The target was the bacterial large ribosomal subunit protein bL21.

Target sequence: MFAIIETGGKQYRVQEGWRFNVERLDAAAGSEFVLDKVLLVNNGGTIAVGSPYLDGGKVTCEVLAHGRDKKVVVFKKRRRKDSAVKRGHRQEFTTLKVKAISA

Starting nanobody, numbered sequentially along its chain: DVQLVESGGGLVQAGGSLRLSCAASGFTFNDGFMYWGRQAPGKGREWVSGIDGSGSDTAYASSVKGRFTISRDNAKNTLYLQMNNLKPEDTALYYCARWEEIGYPLVKLYWGQGTQVTVSS

Co-folded model of the target and the binder:
């Protein structure tokens, strides 16, 4: 059984118990979060596809944590004069654990 | 790269039939869910019918159920849509589609350019 969901402009294939990172959500760690943009659910031979989203489709998650992306570390300890890099932006993410998939 | 090429569209009178084909390449065809969608002029994309990798599990939008039949031939890497009892409201660009895994857990939807079906009254 799996679902395809959309959040933060990206699509994810998920199953119950899976953990995955999405674009930062405005939700407290430890809380429940419902992903309601569900594109597809495959329940072991029963297929439902949305147009574009399934009515009544939801993926219930636990919010595990928030964080920032870590780029692959460049081992050069000194960056030459980085005043022009003050707009450097690390992408924030939220880690979710899938608790339930329902259509 | 994933490539999907639709064919078999055309002009048909209401009540008529057409058979669409979707030739697929650039991936392992027999392991993935595939579907047909359509887009009428000035409208959003609408899901039509889907089929699992084995071909045994099929699903249909209510607007086409009983008139359209999806099938696949995994030996030929081809997806089919048999359309019977066509109506003017079936007029649309028909495309086949597949979600391809691009790195756990991300997926990306690929679709072909489509084949036009026009149903005259």
């Amino acid at each position: 059984m799996f679902a395809i969901i959309e959040t933060g402009g990206k699509q994810y294939r998920v199953q119950e118990g899976w953990r995955f990172n999405v674009e930062r959500l405005d939700a407290a760690a430890g809380s429940e979060f419902v992903l309601d943009k569900v594109l597809l659910v495959n329940n072991g031979g029963t297929i439902a596809v949305g147009s574009p989203y399934l009515d009544g489709g939801k993926v219930t998650c636990e919010v595990l944590a928030h964080g920032r992306d870590k780029k692959v570390v460049v081992f050069k300890k000194r960056r030459r004069k980085d005043s022009a890099v003050k707009r450097g932006h690390r992408q924030e993410f939220t880690t979710l654990k899938v608790k339930a998939i329902s259509a | 790269d994933v490539q999907l090429v639709e064919s078999g569209g055309g002009l048909v009178q209401a009540g008529g039939s057409l058979r669409l084909s979707c030739a697929a390449s650039g991936f392992t065809f027999n392991d993935g869910f595939m579907y047909w969608g359509r887009q009428a002029p000035g409208k959003g994309r609408e899901w039509v019918s889907g089929i699992d990798g084995s071909g045994s599990d099929t699903a249909y939008a209510s607007s086409v159920k009983g008139r359209f039949t999806i099938s696949r031939d995994n030996a030929k890497n081809t997806l089919y849509l048999q359309m019977n009892n066509l109506k003017p409201e079936d007029t649309a660009l028909y495309y086949c589609a597949r979600w391809e895994e691009i790195g756990y857990p991300l997926v990306k939807l690929y679709w072909g350019q489509g084949t036009q079906v026009t149903v005259s009254s």

All structures were computer models, and the effects on binding were predicted from them, not measured.

The first variant, W99→V in the nanobody's CDR3, gave a predicted gain and became the template, the design on which further replacements were made. The tryptophan had rested against target I4, L39 and L40 and hydrogen-bonded to Q11, whereas valine kept only I4. Elsewhere, binder Y35 reached target L40, binder R45 met target S51, and binder L109 formed a backbone hydrogen bond to target Q11, although binder A59 left target I47. Removing the bulky ring may have let the surrounding residues settle more favorably.

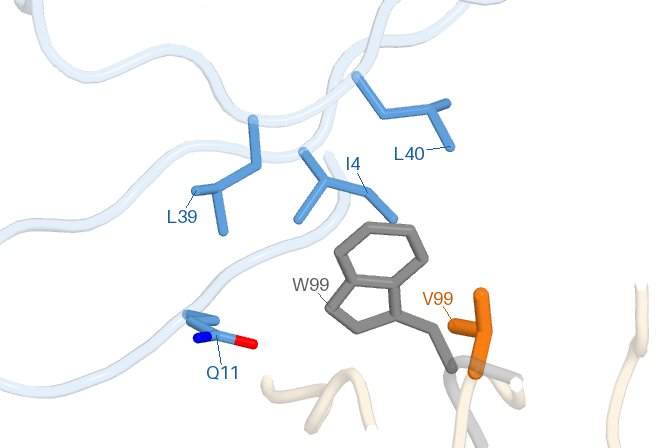
W99→V beside target I4, Q11, L39 and L40, with the old side chain in gray, the new one in orange and target residues in blue. Dashes in these pictures mark polar contacts in a single prediction; a bond that most other predictions lack is treated as absent in the text.

L109→F, near the end of CDR3, sharply reduced predicted binding. Besides its backbone bond to target Q11, the leucine had touched the hydrophobic target residues I4 and L39. With phenylalanine, the nanobody could not be placed reliably on the target. The ring was also hydrophobic, so its size and rigid shape were the likelier problem. L109 was retained.

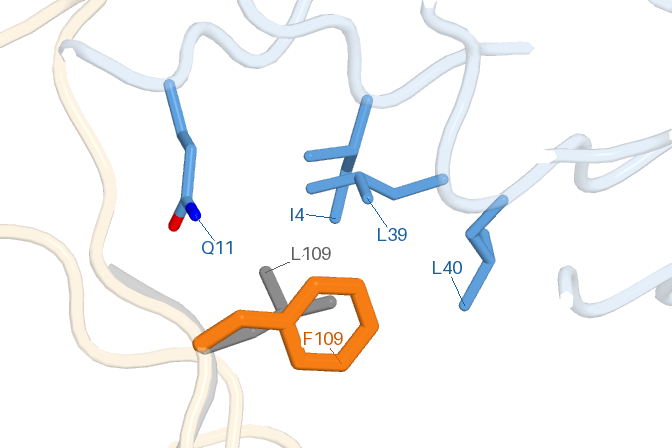
L109→F with target I4, Q11, L39 and L40.

Y35→D + L106→W produced a large predicted loss, and neither replacement was kept. In the template, Y35 of CDR1 lay against target L40 and V49, and L106 of CDR3 against target K10 and Y12. The variant had no convincing bound arrangement. A carboxylate beside hydrophobic side chains could have been costly, as could the bulk of tryptophan at 106, but the two effects were not separated.

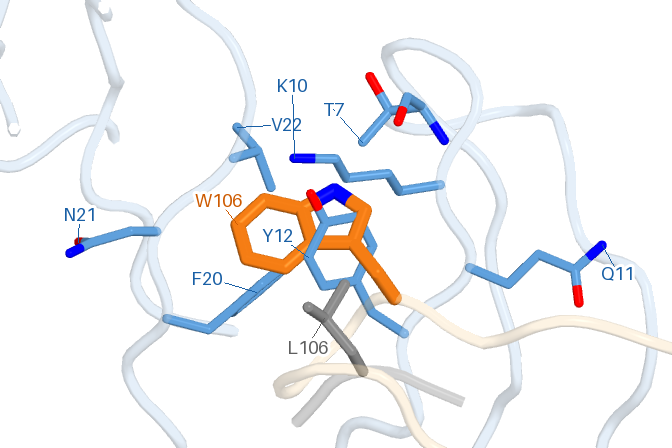
L106→W, overlaid on the earlier design's pose, with target T7, K10, Q11, Y12, F20, N21 and V22.

The CDR3 pair V99→L + P105→G made a far poorer predicted binder and was dropped. Binder V99 had contacted target I4, while P105 had sat against the rings of target Y12 and F20 and shared a backbone-to-backbone hydrogen bond with target R13. No dependable model of the new complex emerged. Exchanging rigid proline for flexible glycine may have loosened the loop, with the longer leucine possibly adding to the cost.

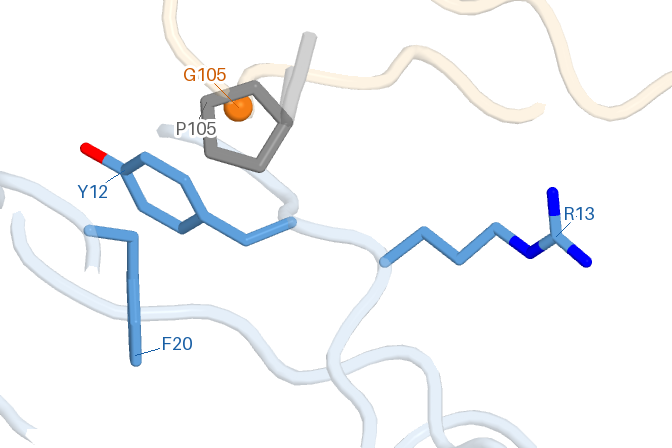
P105→G near target Y12, R13 and F20.

With L106→E + K108→R, both in CDR3, predicted binding improved, and the pair entered the template. Glutamate lay against target K10 and Y12, as leucine had, and arginine only grazed target Q11, like the lysine before it. Binder P105 lost its contact with target Y12, so the contacts did not explain the gain. A negative charge beside target K10 was a plausible benefit, though no salt bridge appeared and neither replacement was tested alone.

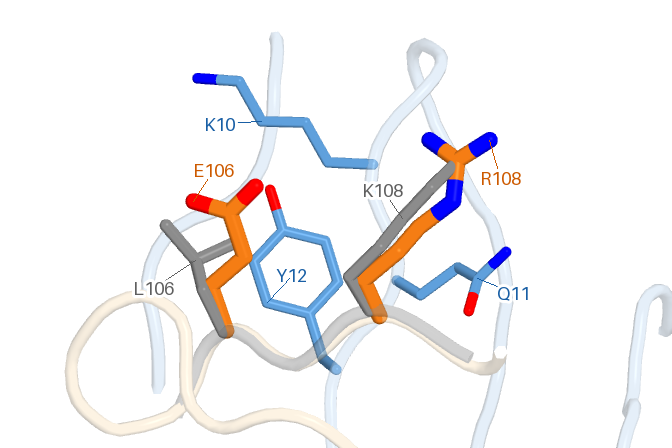
L106→E + K108→R alongside target K10, Q11 and Y12.

The variant carrying E101→Q + R108→Y was predicted to bind more weakly than this template. E101 in CDR3 had formed a salt bridge with target R13, and the neutral glutamine found no lasting partner. Tyrosine at 108 made fuller contact with target Q11 than arginine had. That extra contact apparently did not make up for removing two charged side chains, though which mattered more was unclear. The template stood.

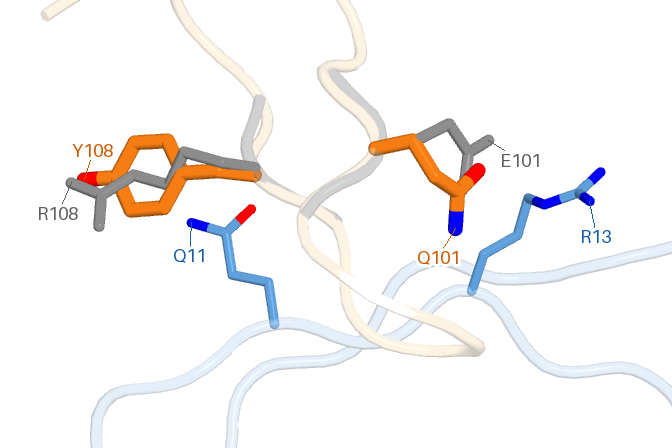
E101→Q + R108→Y with target Q11 and R13.

V99→L + P105→I led to a predicted loss and was set aside. Leucine at 99 reached only target I4, just as valine did. Isoleucine at 105 preserved the backbone bond to target R13 and extended the contact from target F20 to Y12 and W18, while binder W111 gained target V49. The longer list of contacts did not account for the result. Lost proline rigidity or extra bulk at 99 might have outweighed them.

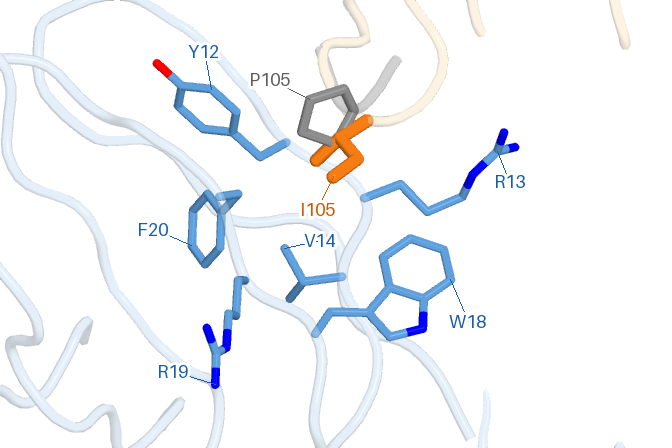
P105→I among target Y12, R13, V14, W18, R19 and F20.

Predicted binding fell steeply with Y35→L + P105→N, leaving the template as it was. Binder Y35 had covered target L40 and V49, and P105 had met target F20 while bonding to the backbone of R13. The variant's position on the target was too uncertain to assign contacts. Polar asparagine may have suited that aromatic neighborhood poorly, and branched leucine may have fitted badly at 35, but either could have dominated.

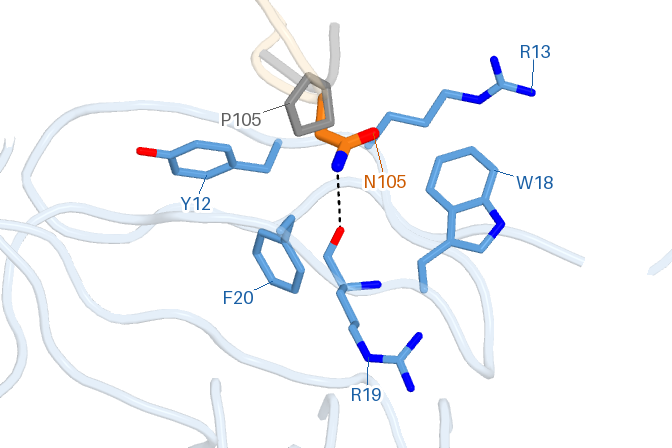
P105→N with target Y12, R13, W18, R19 and F20.

On its own, P105→G greatly reduced predicted binding, so proline stayed. Glycine still made the backbone bond to target R13 but had no side chain to lay against target F20. Its neighbors were affected too, as binder Y104 lost target W18 and binder V107 lost target R13. This suggested that proline, whose ring restricts the backbone, helped hold the surrounding stretch of CDR3 in shape. The glycine could also have been enough to explain the earlier loss with V99→L + P105→G.

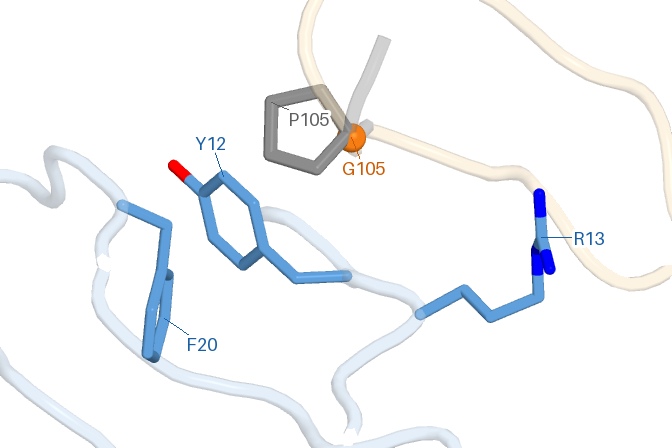
P105→G beside target Y12, R13 and F20.

P105→Y yielded a poorer predicted binder and was not adopted. Tyrosine retained the bond to target R13 and the contact with F20, and added both a contact with target Y12 and a hydrogen bond to the backbone of target N21. Binder L109 also reached target I4. Yet, as with glycine, binder Y104 and V107 lost their contacts with target W18 and R13, respectively. The aromatic ring perhaps compensated in part for a disturbed loop, which would fit a loss smaller than glycine's.

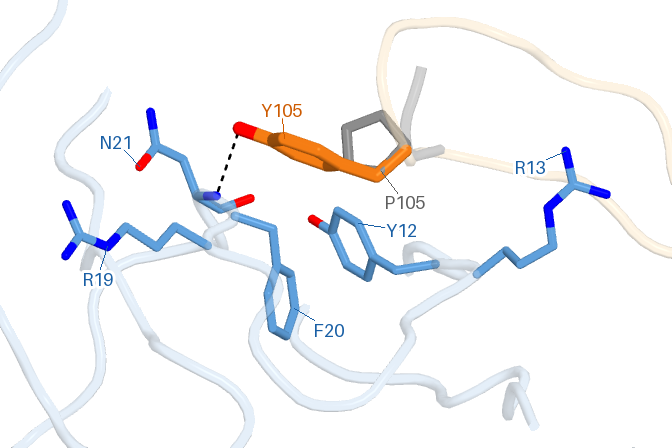
P105→Y with target Y12, R13, R19, F20 and N21.

V99→F + R108→K was predicted to bind much more weakly and was discarded. Phenylalanine touched target F2 and R13 in addition to I4, and binder A59 and L109 picked up target G45 and I4, respectively. Lysine at 108, like arginine, merely brushed target Q11. These contacts offered no clear cause. A penalty for bulk at 99 would agree with the gain from W99→V, although the return to lysine could have contributed.

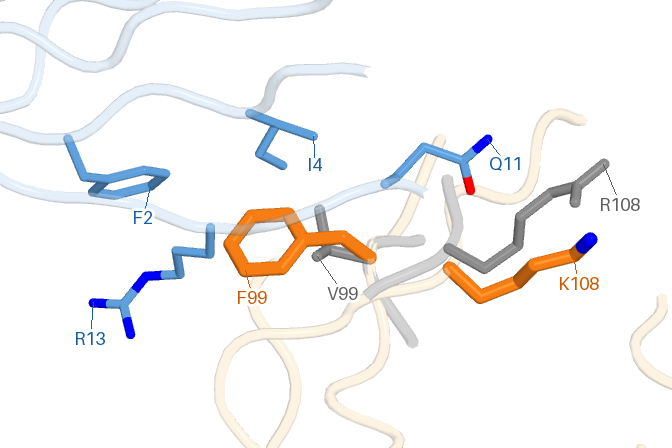
V99→F + R108→K near target F2, I4, Q11 and R13.

Y35→V + Y104→R brought a large predicted loss, and the template kept both tyrosines. Y35 had leaned on target L40 and V49, and Y104 in CDR3 on target W18. Without them, no trustworthy binding geometry was found. Valine may have been too short to reach the hydrophobic patch, while arginine put a flexible, charged side chain where two aromatic residues had met.

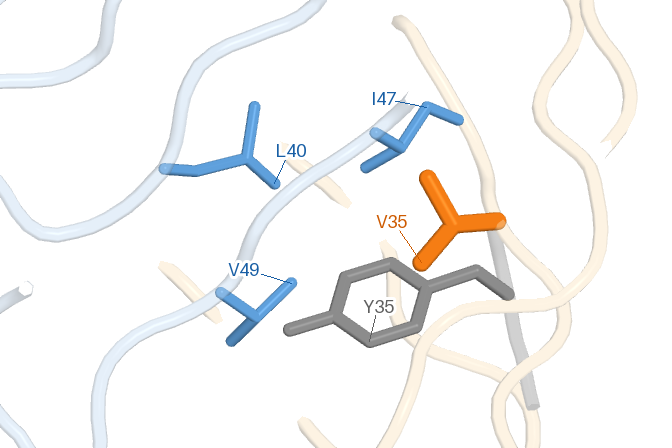
Y35→V with target L40, I47 and V49.

The variant with Y35→M + E101→D was predicted to bind more tightly and became the template. Methionine held on to target L40 but gave up V49, which was now contacted by binder framework residues R45 and W111, with R45 no longer resting against target S51. The shorter aspartate at 101 lost the salt bridge to target R13 and had no stable contact, so that bridge was dispensable in this setting. Flexible, unbranched methionine may have suited L40 while leaving room for the framework, but the gain belonged to the pair.

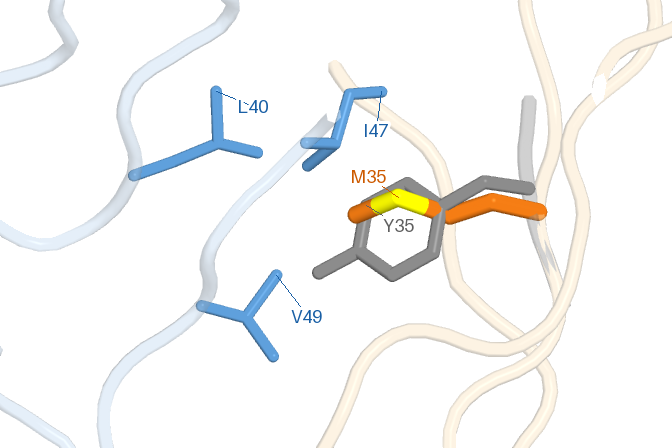
Y35→M beside target L40, I47 and V49.

After L109→S, predicted binding was much reduced, and leucine remained in place. Serine preserved the backbone bond to target Q11 and added another hydrogen bond to the same residue. Binder P105 regained target F20, but binder V107 lost target I4. Although leucine's only steady target contact in this template was its backbone bond, its side chain may have supported the nearby hydrophobic packing. Together with L109→F, this pointed to a preference for a medium-sized aliphatic residue.

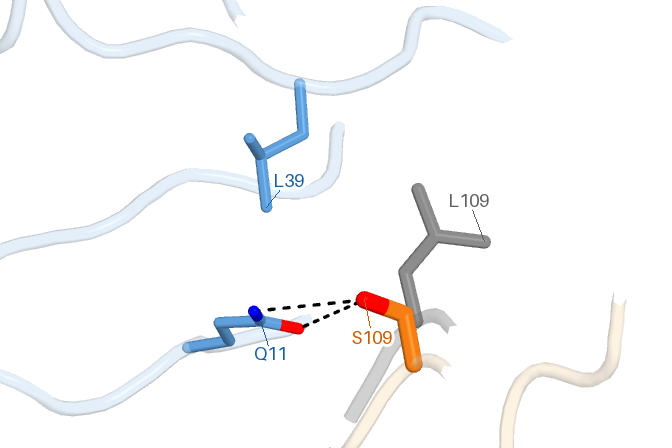
L109→S with target Q11 and L39.

P105→L + E106→Y made a much poorer predicted binder and was not carried forward. Leucine kept the backbone bond to target R13 and touched target W18 and F20, while tyrosine at 106 added target Y12 to the existing K10 contact. Binder Y104 left target W18 and hydrogen-bonded to the backbone of target N21. A rearranged loop, the removal of the negative charge near K10, or both could have been responsible.

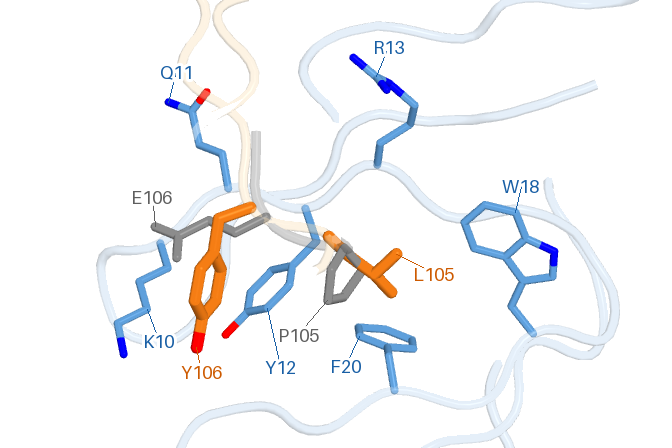
P105→L + E106→Y among target K10, Q11, Y12, R13, W18 and F20.

F29→S, in CDR1, left predicted binding essentially unchanged. Neither phenylalanine nor serine made a persistent contact with the target, which probably explained why so large a change in size and polarity mattered so little. The template kept F29.

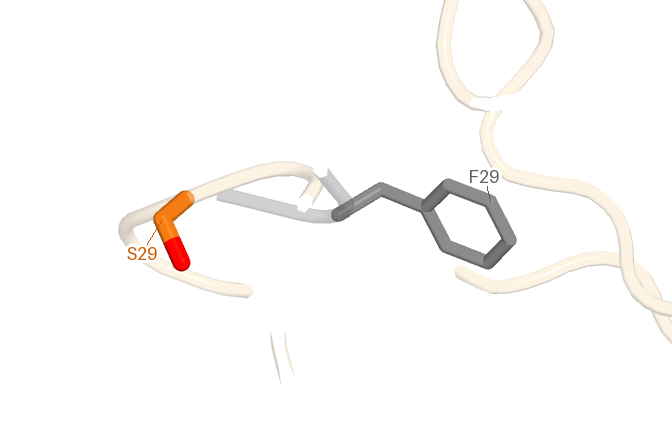
F29→S, with the old binder overlaid on the new pose and no target residue near enough to draw.

M35→V + E106→V resulted in a large predicted loss and was rejected. Binder M35 had contacted target L40, and E106 had lain against target K10, but the variant could not be positioned with any certainty. Valine shortened the reach at 35 and removed the charge at 106, and either might have weakened the interface. Both variants with valine at 35 had fared this way, though each carried a second replacement.

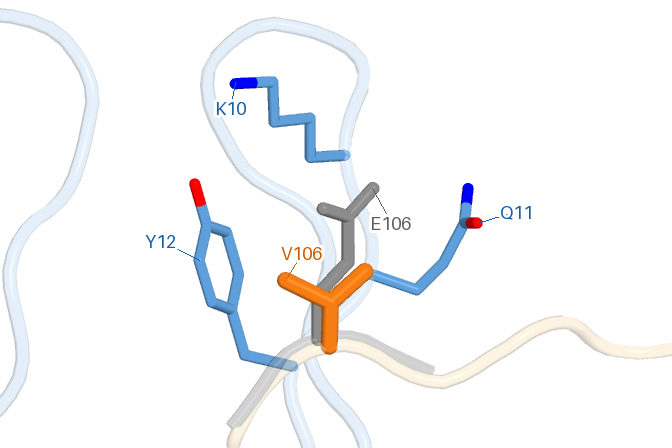
E106→V with target K10, Q11 and Y12.

The best design overall combined Y35→M + W99→V + E101→D + L106→E + K108→R. It was a far better predicted binder than the starting nanobody, and its interface was modelled with confidence.

Final sequence: DVQLVESGGGLVQAGGSLRLSCAASGFTFNDGFMMWGRQAPGKGREWVSGIDGSGSDTAYASSVKGRFTISRDNAKNTLYLQMNNLKPEDTALYYCARVEDIGYPEVRLYWGQGTQVTVSS

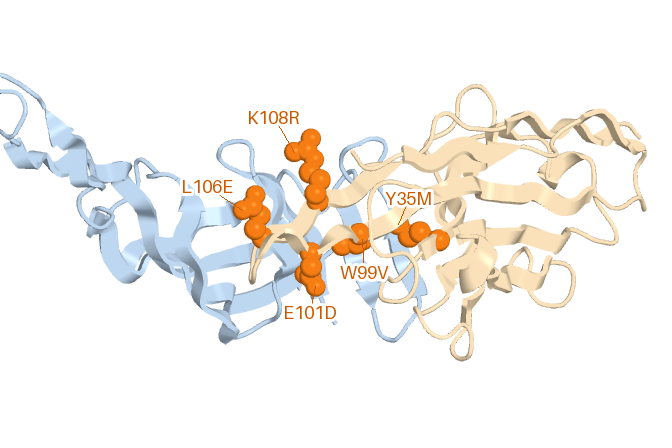
The whole final complex, with the target in pale blue, the binder in pale orange and side chains that differ from the start as orange spheres.

The predictions favored a binder that engaged two regions of bL21. Along target K10 to R13, CDR3 made backbone hydrogen bonds from P105 to target R13 and from V107 and L109 to target Q11. V107, which was never varied, also lay against target I4, Q11, Y12 and R13, and the aromatic Y104 met target W18. At the hydrophobic patch of target L40, I47 and V49, the contacts came from binder F33 and M35 and from framework residues R45, W47 and W111.

The clearest predicted preferences, each backed by single replacements, were a small hydrophobic valine at binder position 99, proline at 105 and leucine at 109. Methionine at 35, aspartate at 101, glutamate at 106 and arginine at 108 were favored only in pairs, with flexible hydrophobic contact at 35 and a negative charge facing target K10 as plausible reasons. The predictions argued against bulk at 99, any tested substitute for P105, and an aromatic or small polar residue at 109. Less directly, they disfavored branched or charged residues at 35 and arginine at 104. Additional contacts often accompanied predicted losses, and the favored side chains were those that appeared to preserve the fit of CDR3 along the target strand.